# Mutations at the interface between an antibody Fv and a YegP family protein

The target is a YegP family protein from the Bacteroidota/Chlorobiota group.

Target sequence: MKNPKFQIYTGANKKVYFRLKSGNGQVVLQSQGYKTKAGAKAGVASVKTHARSVKNFDVKQSKNGKYHFNLISKNKQIVGSSQMYTEKRGCNNGMGAVKKNASSKIEDLT

Starting antibody Fv, heavy-chain and light-chain variable domains, each numbered sequentially: VH: QVQLQESGPGLVAPSQSLSITCTVSGFSLTSYDVNWVRQPPGKGLEWLGMILNDGDTAYNSALKSRLSISKDNSKSQVFLKMNSLHTDDTARYYCARYEKMRLDYWGQGTTLTVSS VL: DIVLTQSPASLSASVGETVTITCRASGNVYIDLAWYQQKQGKSPQLLVYYASTLADGVPSRFSGSGSGTQYSLKINSLQPEDFGSYYCQHSYKSPITFGGGTKLEIK

Computed backbone of the complex, before any changes:
């Protein structure tokens, strides 16, 4: 698959997740586990809403100098998290990819 | 610092029961799932089961009738119980933390030998 | 249950060589595929998750790829510390299963 998309899926731990894949197939945002598919779908809608503003991206730097970001909702809950990046530029590009692809279609793998 | 450490009896006779404790630190059992994996000598890894952050469990279907996984969140301990031991249950037993589709931290493992 | 078949079961290689290990799934795992390294006498350690994302601290000479049912782990410019066993593992659905392993030995 080369088109960007959200995927909703049920993990081996019985929780429902979503992830956002960019056009090159990389996972640029990963959700927490939800108890229901409806919760995961609401999380996808939250990404669409909150990724519009750079203020909703919270960039963190670990003690070893790596970067990641969280997409934060208006009530300060984490909607999704990125992978770890070795450089700030990679982290910034990841945030751009989330913003660019936040309106992607959902592939329901449940 | 995330750590998991297994402790168990070492040597057990056939037909008896195994009880192994996984003691965790650096994370809460109410936030993360924990898995049990075993490895017979010279062989590969076999998933035994998991206990979820909310206390629900899942088991390897071939072993389900003999396995029980439980935990004590306040003591940061996860328990593996296996009944009706056979010599084929001889293995190194690991607990590992589950994080978003992967086992990111593993204990050092504890060896169980089932022998008469 | 999804069965993971690793190939080869063992291989010998020299320091500096490039090696590729494959993992074939009996059903689609949708990139929910991880790779672990296990050195003799030690616990497994996570190398790769989501098929191609390196775990923190893993050298860039390791790379993962694949989708659907076909996945690979590539090690460029093999180092002495890379010898050991490698396992693929999926978490797409219950039960979690591992590949049979690949033993990488020094030639």
């Amino acid at each position: 698959m080369k088109n960007p998309k959200f995927q909703i899926y049920t993990g081996a731990n019985k929780k429902v997740y979503f992830r956002l894949k960019s056009g090159n197939g990389q996972v640029v945002l990963q959700s927490q586990g939800y108890k229901t598919k409806a919760g995961a779908k609401a999380g996808v809608a939250s990404v669409k809403t909150h990724a519009r503003s750079v203020k909703n991206f919270d960039v963190k730097q670990s003690k070893n100098g790596k970067y990641h970001f969280n997409l934060i909702s208006k009530n300060k809950q984490i909607v999704g998290s990125s992978q770890m990046y070795t450089e700030k530029r990679g982290c910034n590009n990841g945030m751009g990819a989330v913003k660019k692809n936040a309106s992607s279609k959902i592939e329901d793998l449940t | 610092q995330v750590q998991l450490q297994e402790s168990g009896p070492g040597l057990v006779a056939p037909s008896q029961s195994l009880s192994i404790t996984c003691t965790v630190s650096g994370f809460s059992l109410t936030s993360y799932d924990v898995n049990w994996v075993r490895q017979p000598p010279g062989k590969g890894l076999e998933w035994l089961g998991m206990i979820l952050n909310d206390g629900d469990t899942a088991y390897n279907s071939a072993l389900k009738s003999r396995l029980s996984i439980s935990k004590d969140n306040s003591k940061s301990q996860v328990f593996l119980k296996m009944n009706s031991l056979h010599t084929d249950d001889t293995a190194r037993y690991y607990c590992a933390r589950y994080e978003k589709m992967r086992l990111d931290y593993w204990g050092q493992g504890t060896t169980l030998t089932v022998s008469s | 249950d999804i069965v993971l078949t690793q190939s080869p079961a063992s291989l010998s290689a020299s320091v500096g060589e490039t090696v590729t290990i494959t993992c074939r799934a009996s059903g689609n795992v949708y990139i929910d595929l991880a790779w672990y390294q296990q050195k003799q006498g030690k616990s497994p350690q996570l190398l790769v998750y989501y098929a191609s994302t390196l775990a923190d601290g893993v050298p860039s000479r390791f790379s993962g790829s694949g989708s659907g049912t076909q996945y690979s782990l590539k090690i460029n410019s093999l180092q002495p510390e890379d010898f050991g066993s490698y396992y693929c593992q999926h978490s797409y659905k219950s039960p979690i299963t591992f590949g049979g392993g690949t033993k990488l030995e020094i030639k």

Every structure and every effect on binding described here is computed from modelled interfaces, not measured.

## Heavy-chain CDR-H2 at residue 56

The first variant carries heavy-chain Asp56Ala. In the starting design, the incumbent at this point, Asp56 forms a salt bridge with target Lys14. Binding is predicted to deteriorate versus the incumbent, which stays in place. The model gives no reliable placement for this variant, so its contacts cannot be read. The likely cost is the lost negative charge beside a lysine.

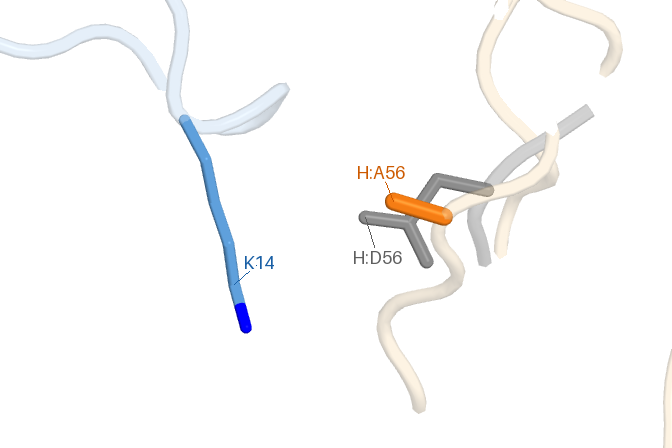
Heavy-chain Asp56Ala beside target Lys14, with the old side chain in gray, the new one in orange and the target residue in blue. Here and below, any dashes link polar atoms that lie close in one sampled model; some don't hold up in repeat predictions, and the text doesn't count them.

The next variant makes a different change to the same residue, heavy-chain Asp56Glu, again replacing the partner of target Lys14. What this mutation does is leave the predicted affinity about unchanged, and the incumbent is kept. Glu56 shows no stable contact of its own, and the neighboring heavy-chain Thr57 loses its backbone hydrogen bond to Lys14. Glutamate does keep the negative charge, which may be enough near a lysine even without a fixed salt bridge.

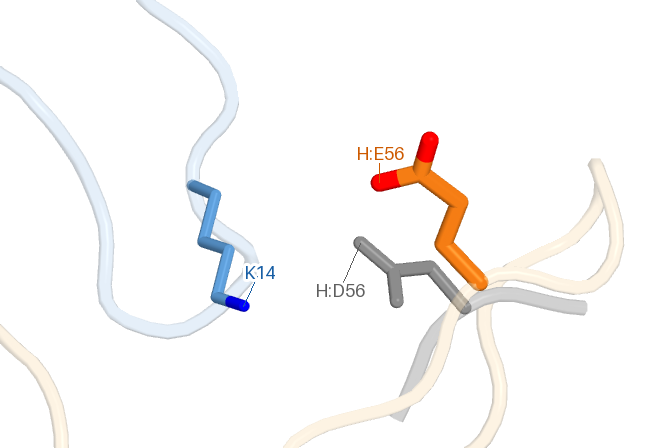
Heavy-chain Asp56Glu beside target Lys14.

## Heavy-chain CDR-H3 with light-chain CDR-L1

This variant pairs heavy-chain Lys100Asn with light-chain Tyr30His. Lys100 only grazes target Gln30, Ser31 and Ser81, while Tyr30 makes a backbone hydrogen bond to Arg19 and packs against Leu109. With both mutations applied, binding is presumably enhanced, and the variant becomes the incumbent. Asn100 now hydrogen-bonds to Tyr9 and to the backbone of Ser31, and packs against Tyr17. His30 keeps the contacts of the tyrosine. Heavy-chain Arg102 also gains a hydrogen bond to Gln30. A short polar side chain seems to suit this pocket better than a long charged one, though the two mutations are not separated.

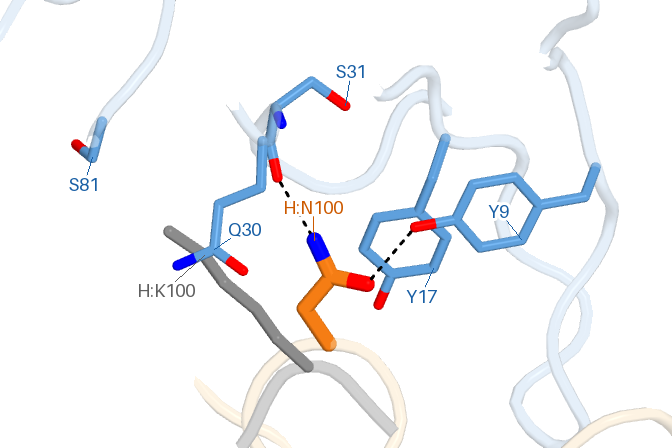
Heavy-chain Lys100Asn near target Tyr9, Tyr17, Gln30, Ser31 and Ser81.

## Heavy-chain CDR-H2 with the light-chain loops

Here heavy-chain Leu52Gln is joined with light-chain Lys93His. Leu52 packs against target Asn13, and Lys93 sits near Ala12 with little contact. In a word, the variant is predicted to be much worse, and the incumbent stands. No dependable pose is available, so the contacts do not explain the drop. Swapping a greasy side chain for a polar one in a packed spot is a plausible cause, but the histidine cannot be excluded.

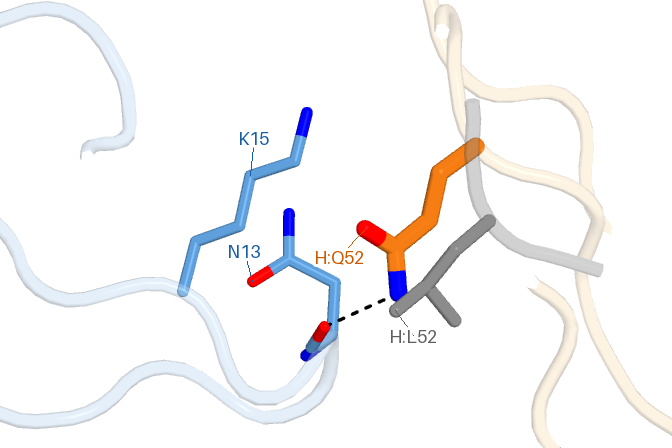
Heavy-chain Leu52Gln near target Asn13 and Lys15.

Heavy-chain Asn53Val/light-chain Tyr50Glu comes next. Asn53 hydrogen-bonds to target Lys15. Tyr50 hydrogen-bonds to Tyr9 and Gln30 and packs against Val27 and Gln30. Predicted binding deteriorates versus the incumbent, which is retained. Val53 makes only slight contact with Lys15, as expected of a side chain that cannot hydrogen-bond. Glu50 gains a salt bridge with Arg19 and still reaches Val27 and Gln30, but the hydrogen bond to Tyr9 is gone, as is the one from heavy-chain Arg102 to Gln30. The new salt bridge evidently does not make up for the other changes in the model.

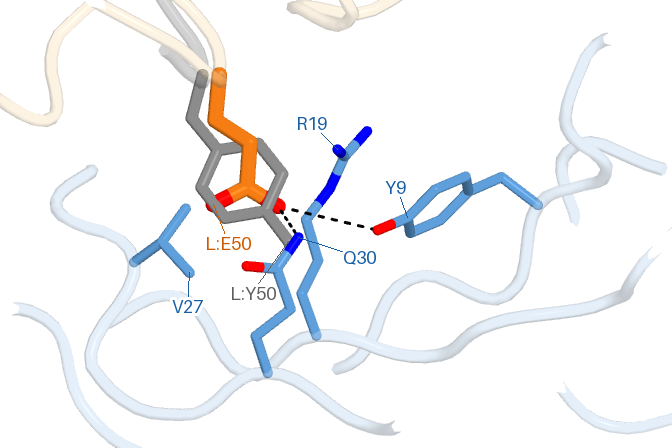
Light-chain Tyr50Glu near target Tyr9, Arg19, Val27 and Gln30.

## Heavy-chain CDR-H3 at residue 102

Heavy-chain Arg102Ser is made alone. In the incumbent, Arg102 hydrogen-bonds to target Gln30. The mutation is predicted to lower affinity, so the arginine stays. Ser102 finds no lasting partner on the target, and neighboring Asn100 loses its contacts with Tyr9, Tyr17 and Ser31. Serine is probably too short to reach Gln30, and the loop around it appears to depend on that anchor.

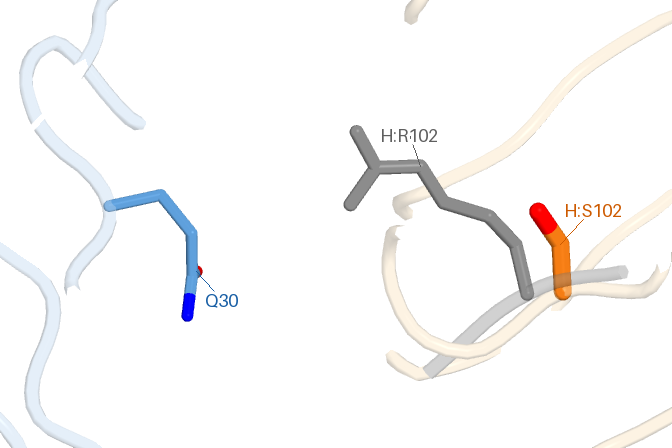
Heavy-chain Arg102Ser near target Gln30.

## Heavy-chain CDR-H2 and light-chain CDR-L2

This variant combines heavy-chain Ala58Leu with light-chain Thr53His. Ala58 has no stable target contact, and Thr53 packs against target Gln83. With the pair applied, binding is presumably enhanced, and both mutations are carried forward in a new incumbent. Leu58 packs against Asn13 and Lys14. His53 packs against Gln26, Val27 and Gln83 and hydrogen-bonds to the backbone of Val27. The contacts of heavy-chain Asp56 and Thr57 with Lys14 disappear, yet the prediction still improves. Larger side chains that cover more of the target are the likely reason, with the credit shared between them.

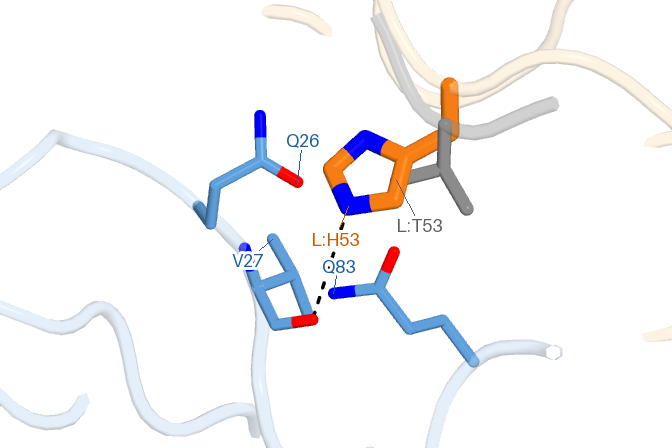
Light-chain Thr53His near target Gln26, Val27 and Gln83.

Light-chain Asp32Glu/His53Asn follows. Asp32 forms a salt bridge with target Arg19, and His53 has the contacts just described. Summed up in a word, the prediction is worse, and by a wide margin, so the incumbent holds. Glu32 keeps the salt bridge and adds packing on Tyr9. Asn53 moves to Gln83 and Met84, giving up Gln26 and Val27. Heavy-chain Asn100 and Arg102 also lose their hydrogen bonds to Tyr9 and Gln30. Losing the histidine ring may matter, but the longer acid could equally have disturbed the fit.

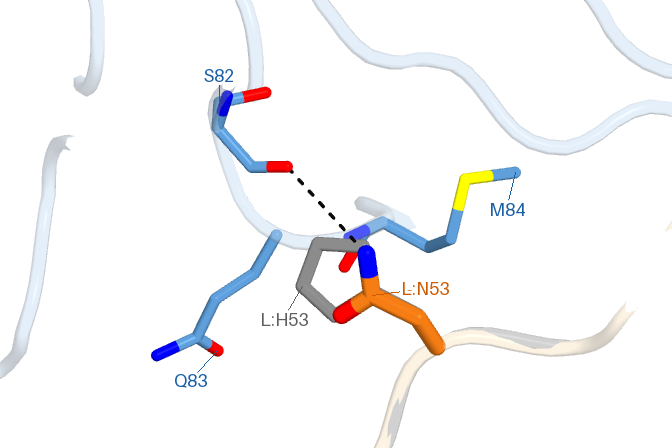
Light-chain His53Asn near target Ser82, Gln83 and Met84, with the old binder laid onto the new pose.

## Heavy-chain CDR-H2 at residue 52

Heavy-chain Leu52Gln now appears by itself. In the current incumbent, Leu52 packs against target Asn13 and Lys15. Binding is predicted to deteriorate versus the incumbent, which is unchanged. Gln52 hydrogen-bonds to the backbone of Asn13 but loses the packing. That exchange suggests the site favors a hydrophobic side chain, and it makes glutamine a likely contributor to the drop seen when it was paired with light-chain Lys93His.

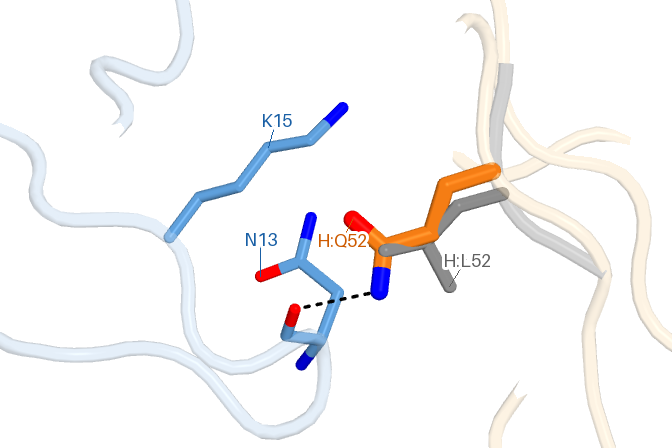
Heavy-chain Leu52Gln near target Asn13 and Lys15.

## Heavy-chain CDR-H3 at residues 98 and 100

The next variant is heavy-chain Tyr98Phe/Asn100Lys. Tyr98 packs against target Asn13. Asn100 hydrogen-bonds to Tyr9 and to the backbone of Ser31, and packs against Tyr17. What the pair does is keep predicted affinity about level, and the incumbent is not replaced. Phe98 holds the packing on Asn13, so its ring appears to matter more than the hydroxyl. Lys100 gives up the asparagine's contacts and packs on Gln30 instead, while heavy-chain Asp54 loses a salt bridge with Lys35. The contacts do not show what offsets these losses.

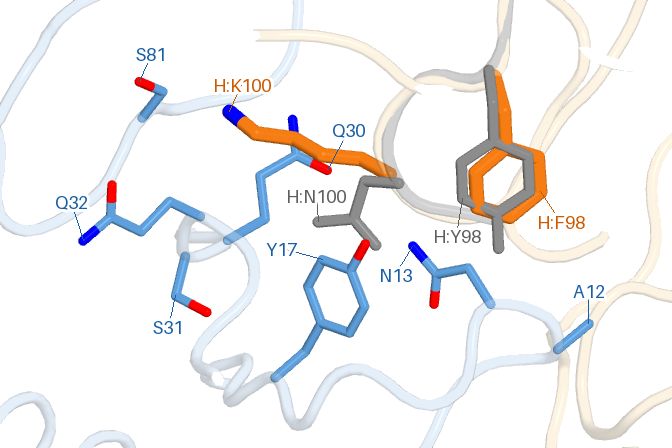
Heavy-chain Tyr98Phe and Asn100Lys near target Ala12, Asn13, Tyr17, Gln30, Ser31, Gln32 and Ser81.

Heavy-chain Asn100Ser is then paired with light-chain Ser94Arg. Asn100 has the same contacts as before, and Ser94 packs against target Ala12. With both applied, binding is presumably reduced, and the incumbent remains. Ser100 only skims Tyr17, Gln30 and Ser31, probably because it is too small. Arg94 keeps Ala12 and reaches Lys14, where like charges may repel. Heavy-chain Asp56 regains its salt bridge with Lys14, but the hydrogen bond from Arg102 to Gln30 is lost. Which mutation costs more is unresolved.

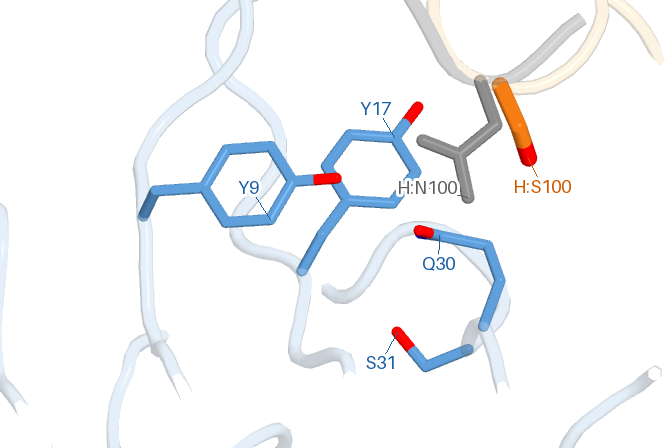
Heavy-chain Asn100Ser near target Tyr9, Tyr17, Gln30 and Ser31.

## Heavy-chain CDR-H1 with light-chain CDR-L2

This variant joins heavy-chain Asp33Asn to light-chain Tyr50Phe. Asp33 hydrogen-bonds to target Asn13 and forms a salt bridge with Lys15. Tyr50 packs against Val27 and Gln30 and hydrogen-bonds to Gln30. In a word, it is predicted to be far worse, and the incumbent is kept. There is no trustworthy pose to inspect. Asparagine removes the negative charge facing Lys15, a likely penalty, but this variant alone cannot clear the phenylalanine.

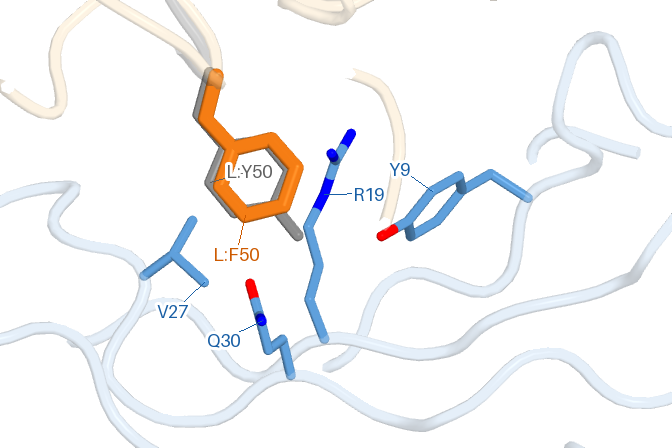
Light-chain Tyr50Phe near target Tyr9, Arg19, Val27 and Gln30, with the variant laid onto the earlier design's pose.

## Heavy-chain CDR-H2 with CDR-H3

Heavy-chain Leu52Pro/Asn100Asp changes two residues already described: Leu52 packs against target Asn13 and Lys15, and Asn100 touches Tyr9, Tyr17 and Ser31. Predicted binding deteriorates, leaving the incumbent in place. Pro52 has no stable contact. Asp100 keeps Tyr9 and Tyr17 but loses the backbone of Ser31, and Arg102 no longer hydrogen-bonds to Gln30. Lost hydrophobic packing at residue 52 is a likely factor, though not an isolated one.

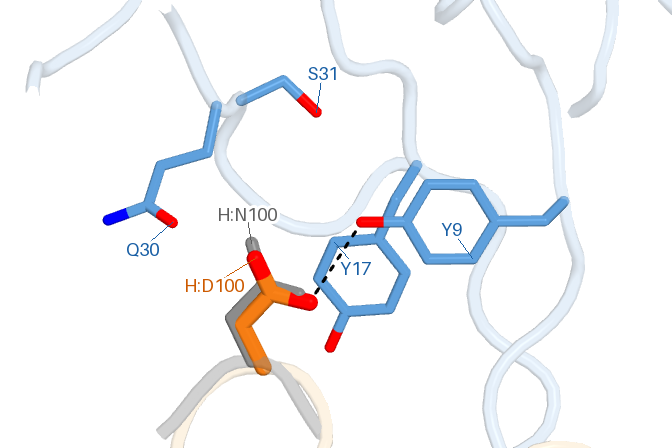
Heavy-chain Asn100Asp near target Tyr9, Tyr17, Gln30 and Ser31.

## Heavy-chain CDR-H2 and light-chain CDR-L2 again

Heavy-chain Leu52Phe is combined with light-chain Tyr50Glu. Leu52 packs against target Asn13 and Lys15, and Tyr50 against Val27 and Gln30, with a hydrogen bond to Gln30. The pair is predicted to lower affinity greatly, and the incumbent survives. The pose is too uncertain to interpret. Phenylalanine may be too bulky for the leucine's place, and glutamate gives up an aromatic ring, but neither effect is isolated.

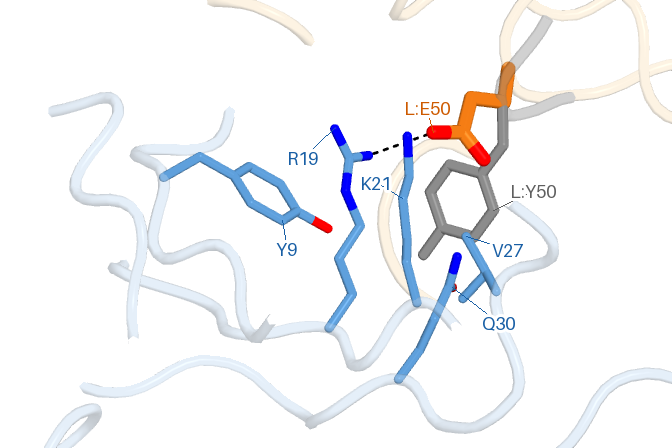
Light-chain Tyr50Glu near target Tyr9, Arg19, Lys21, Val27 and Gln30.

Light-chain Tyr50Phe is now tested alone, against the same tyrosine contacts with target Val27 and Gln30. With it applied, binding is presumably enhanced, and the variant becomes the incumbent. Phe50 keeps the packing on both residues without the hydrogen bond to Gln30, while light-chain His53 gains one to Gln83. The ring seems to matter more here than the hydroxyl. The result also points to Asp33Asn as the likely source of the earlier loss in the paired variant.

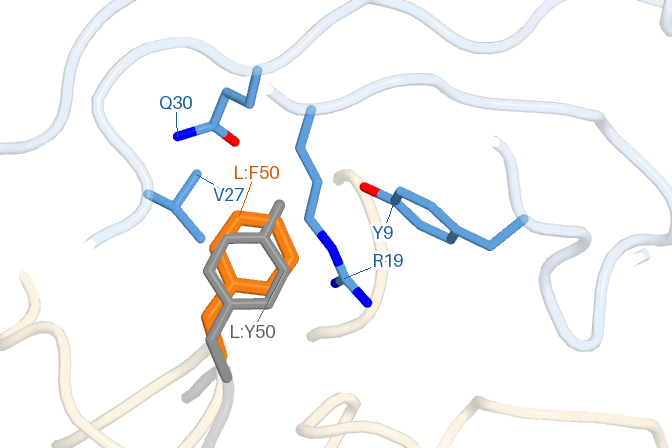
Light-chain Tyr50Phe near target Tyr9, Arg19, Val27 and Gln30.

The best design overall is this last incumbent, predicted to bind far better than the start. It carries heavy-chain Ala58Leu/Lys100Asn and light-chain Tyr30His/Tyr50Phe/Thr53His.

Final design: VH: QVQLQESGPGLVAPSQSLSITCTVSGFSLTSYDVNWVRQPPGKGLEWLGMILNDGDTLYNSALKSRLSISKDNSKSQVFLKMNSLHTDDTARYYCARYENMRLDYWGQGTTLTVSS VL: DIVLTQSPASLSASVGETVTITCRASGNVHIDLAWYQQKQGKSPQLLVYFASHLADGVPSRFSGSGSGTQYSLKINSLQPEDFGSYYCQHSYKSPITFGGGTKLEIK

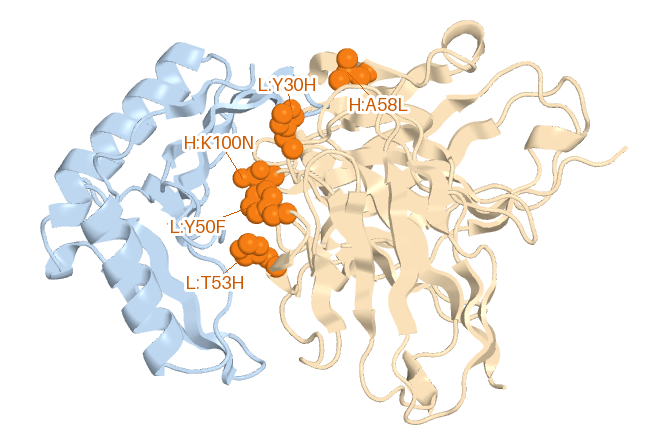
The whole final complex, with the target in pale blue, the binder in pale orange and the side chains that differ from the start as orange spheres.

## What this target wants from a binder

The predictions favor acidic side chains facing the target's basic residues: heavy-chain Asp33 at Lys15, light-chain Asp32 at Arg19, and a negative charge at heavy-chain 56 near Lys14. At 56 the charge seems to matter more than a fixed salt bridge.

Around Asn13, they favor hydrophobic packing. Heavy-chain residue 52 is best left as leucine: glutamine alone is worse, and proline and phenylalanine appear only in losing pairs. Leu58 probably helps nearby.

On the light chain, residue 50 favors an aromatic ring over Val27 and Gln30, with phenylalanine ahead of tyrosine and glutamate best avoided. His53 appears useful beside Gln26, Val27 and Gln83, though it was never tested alone.

In CDR-H3, Arg102 should stay to hold Gln30. Asn100 fits well among Tyr9, Tyr17 and Ser31, but the case for it is softer, since lysine there, together with Phe98, is predicted to be about equal.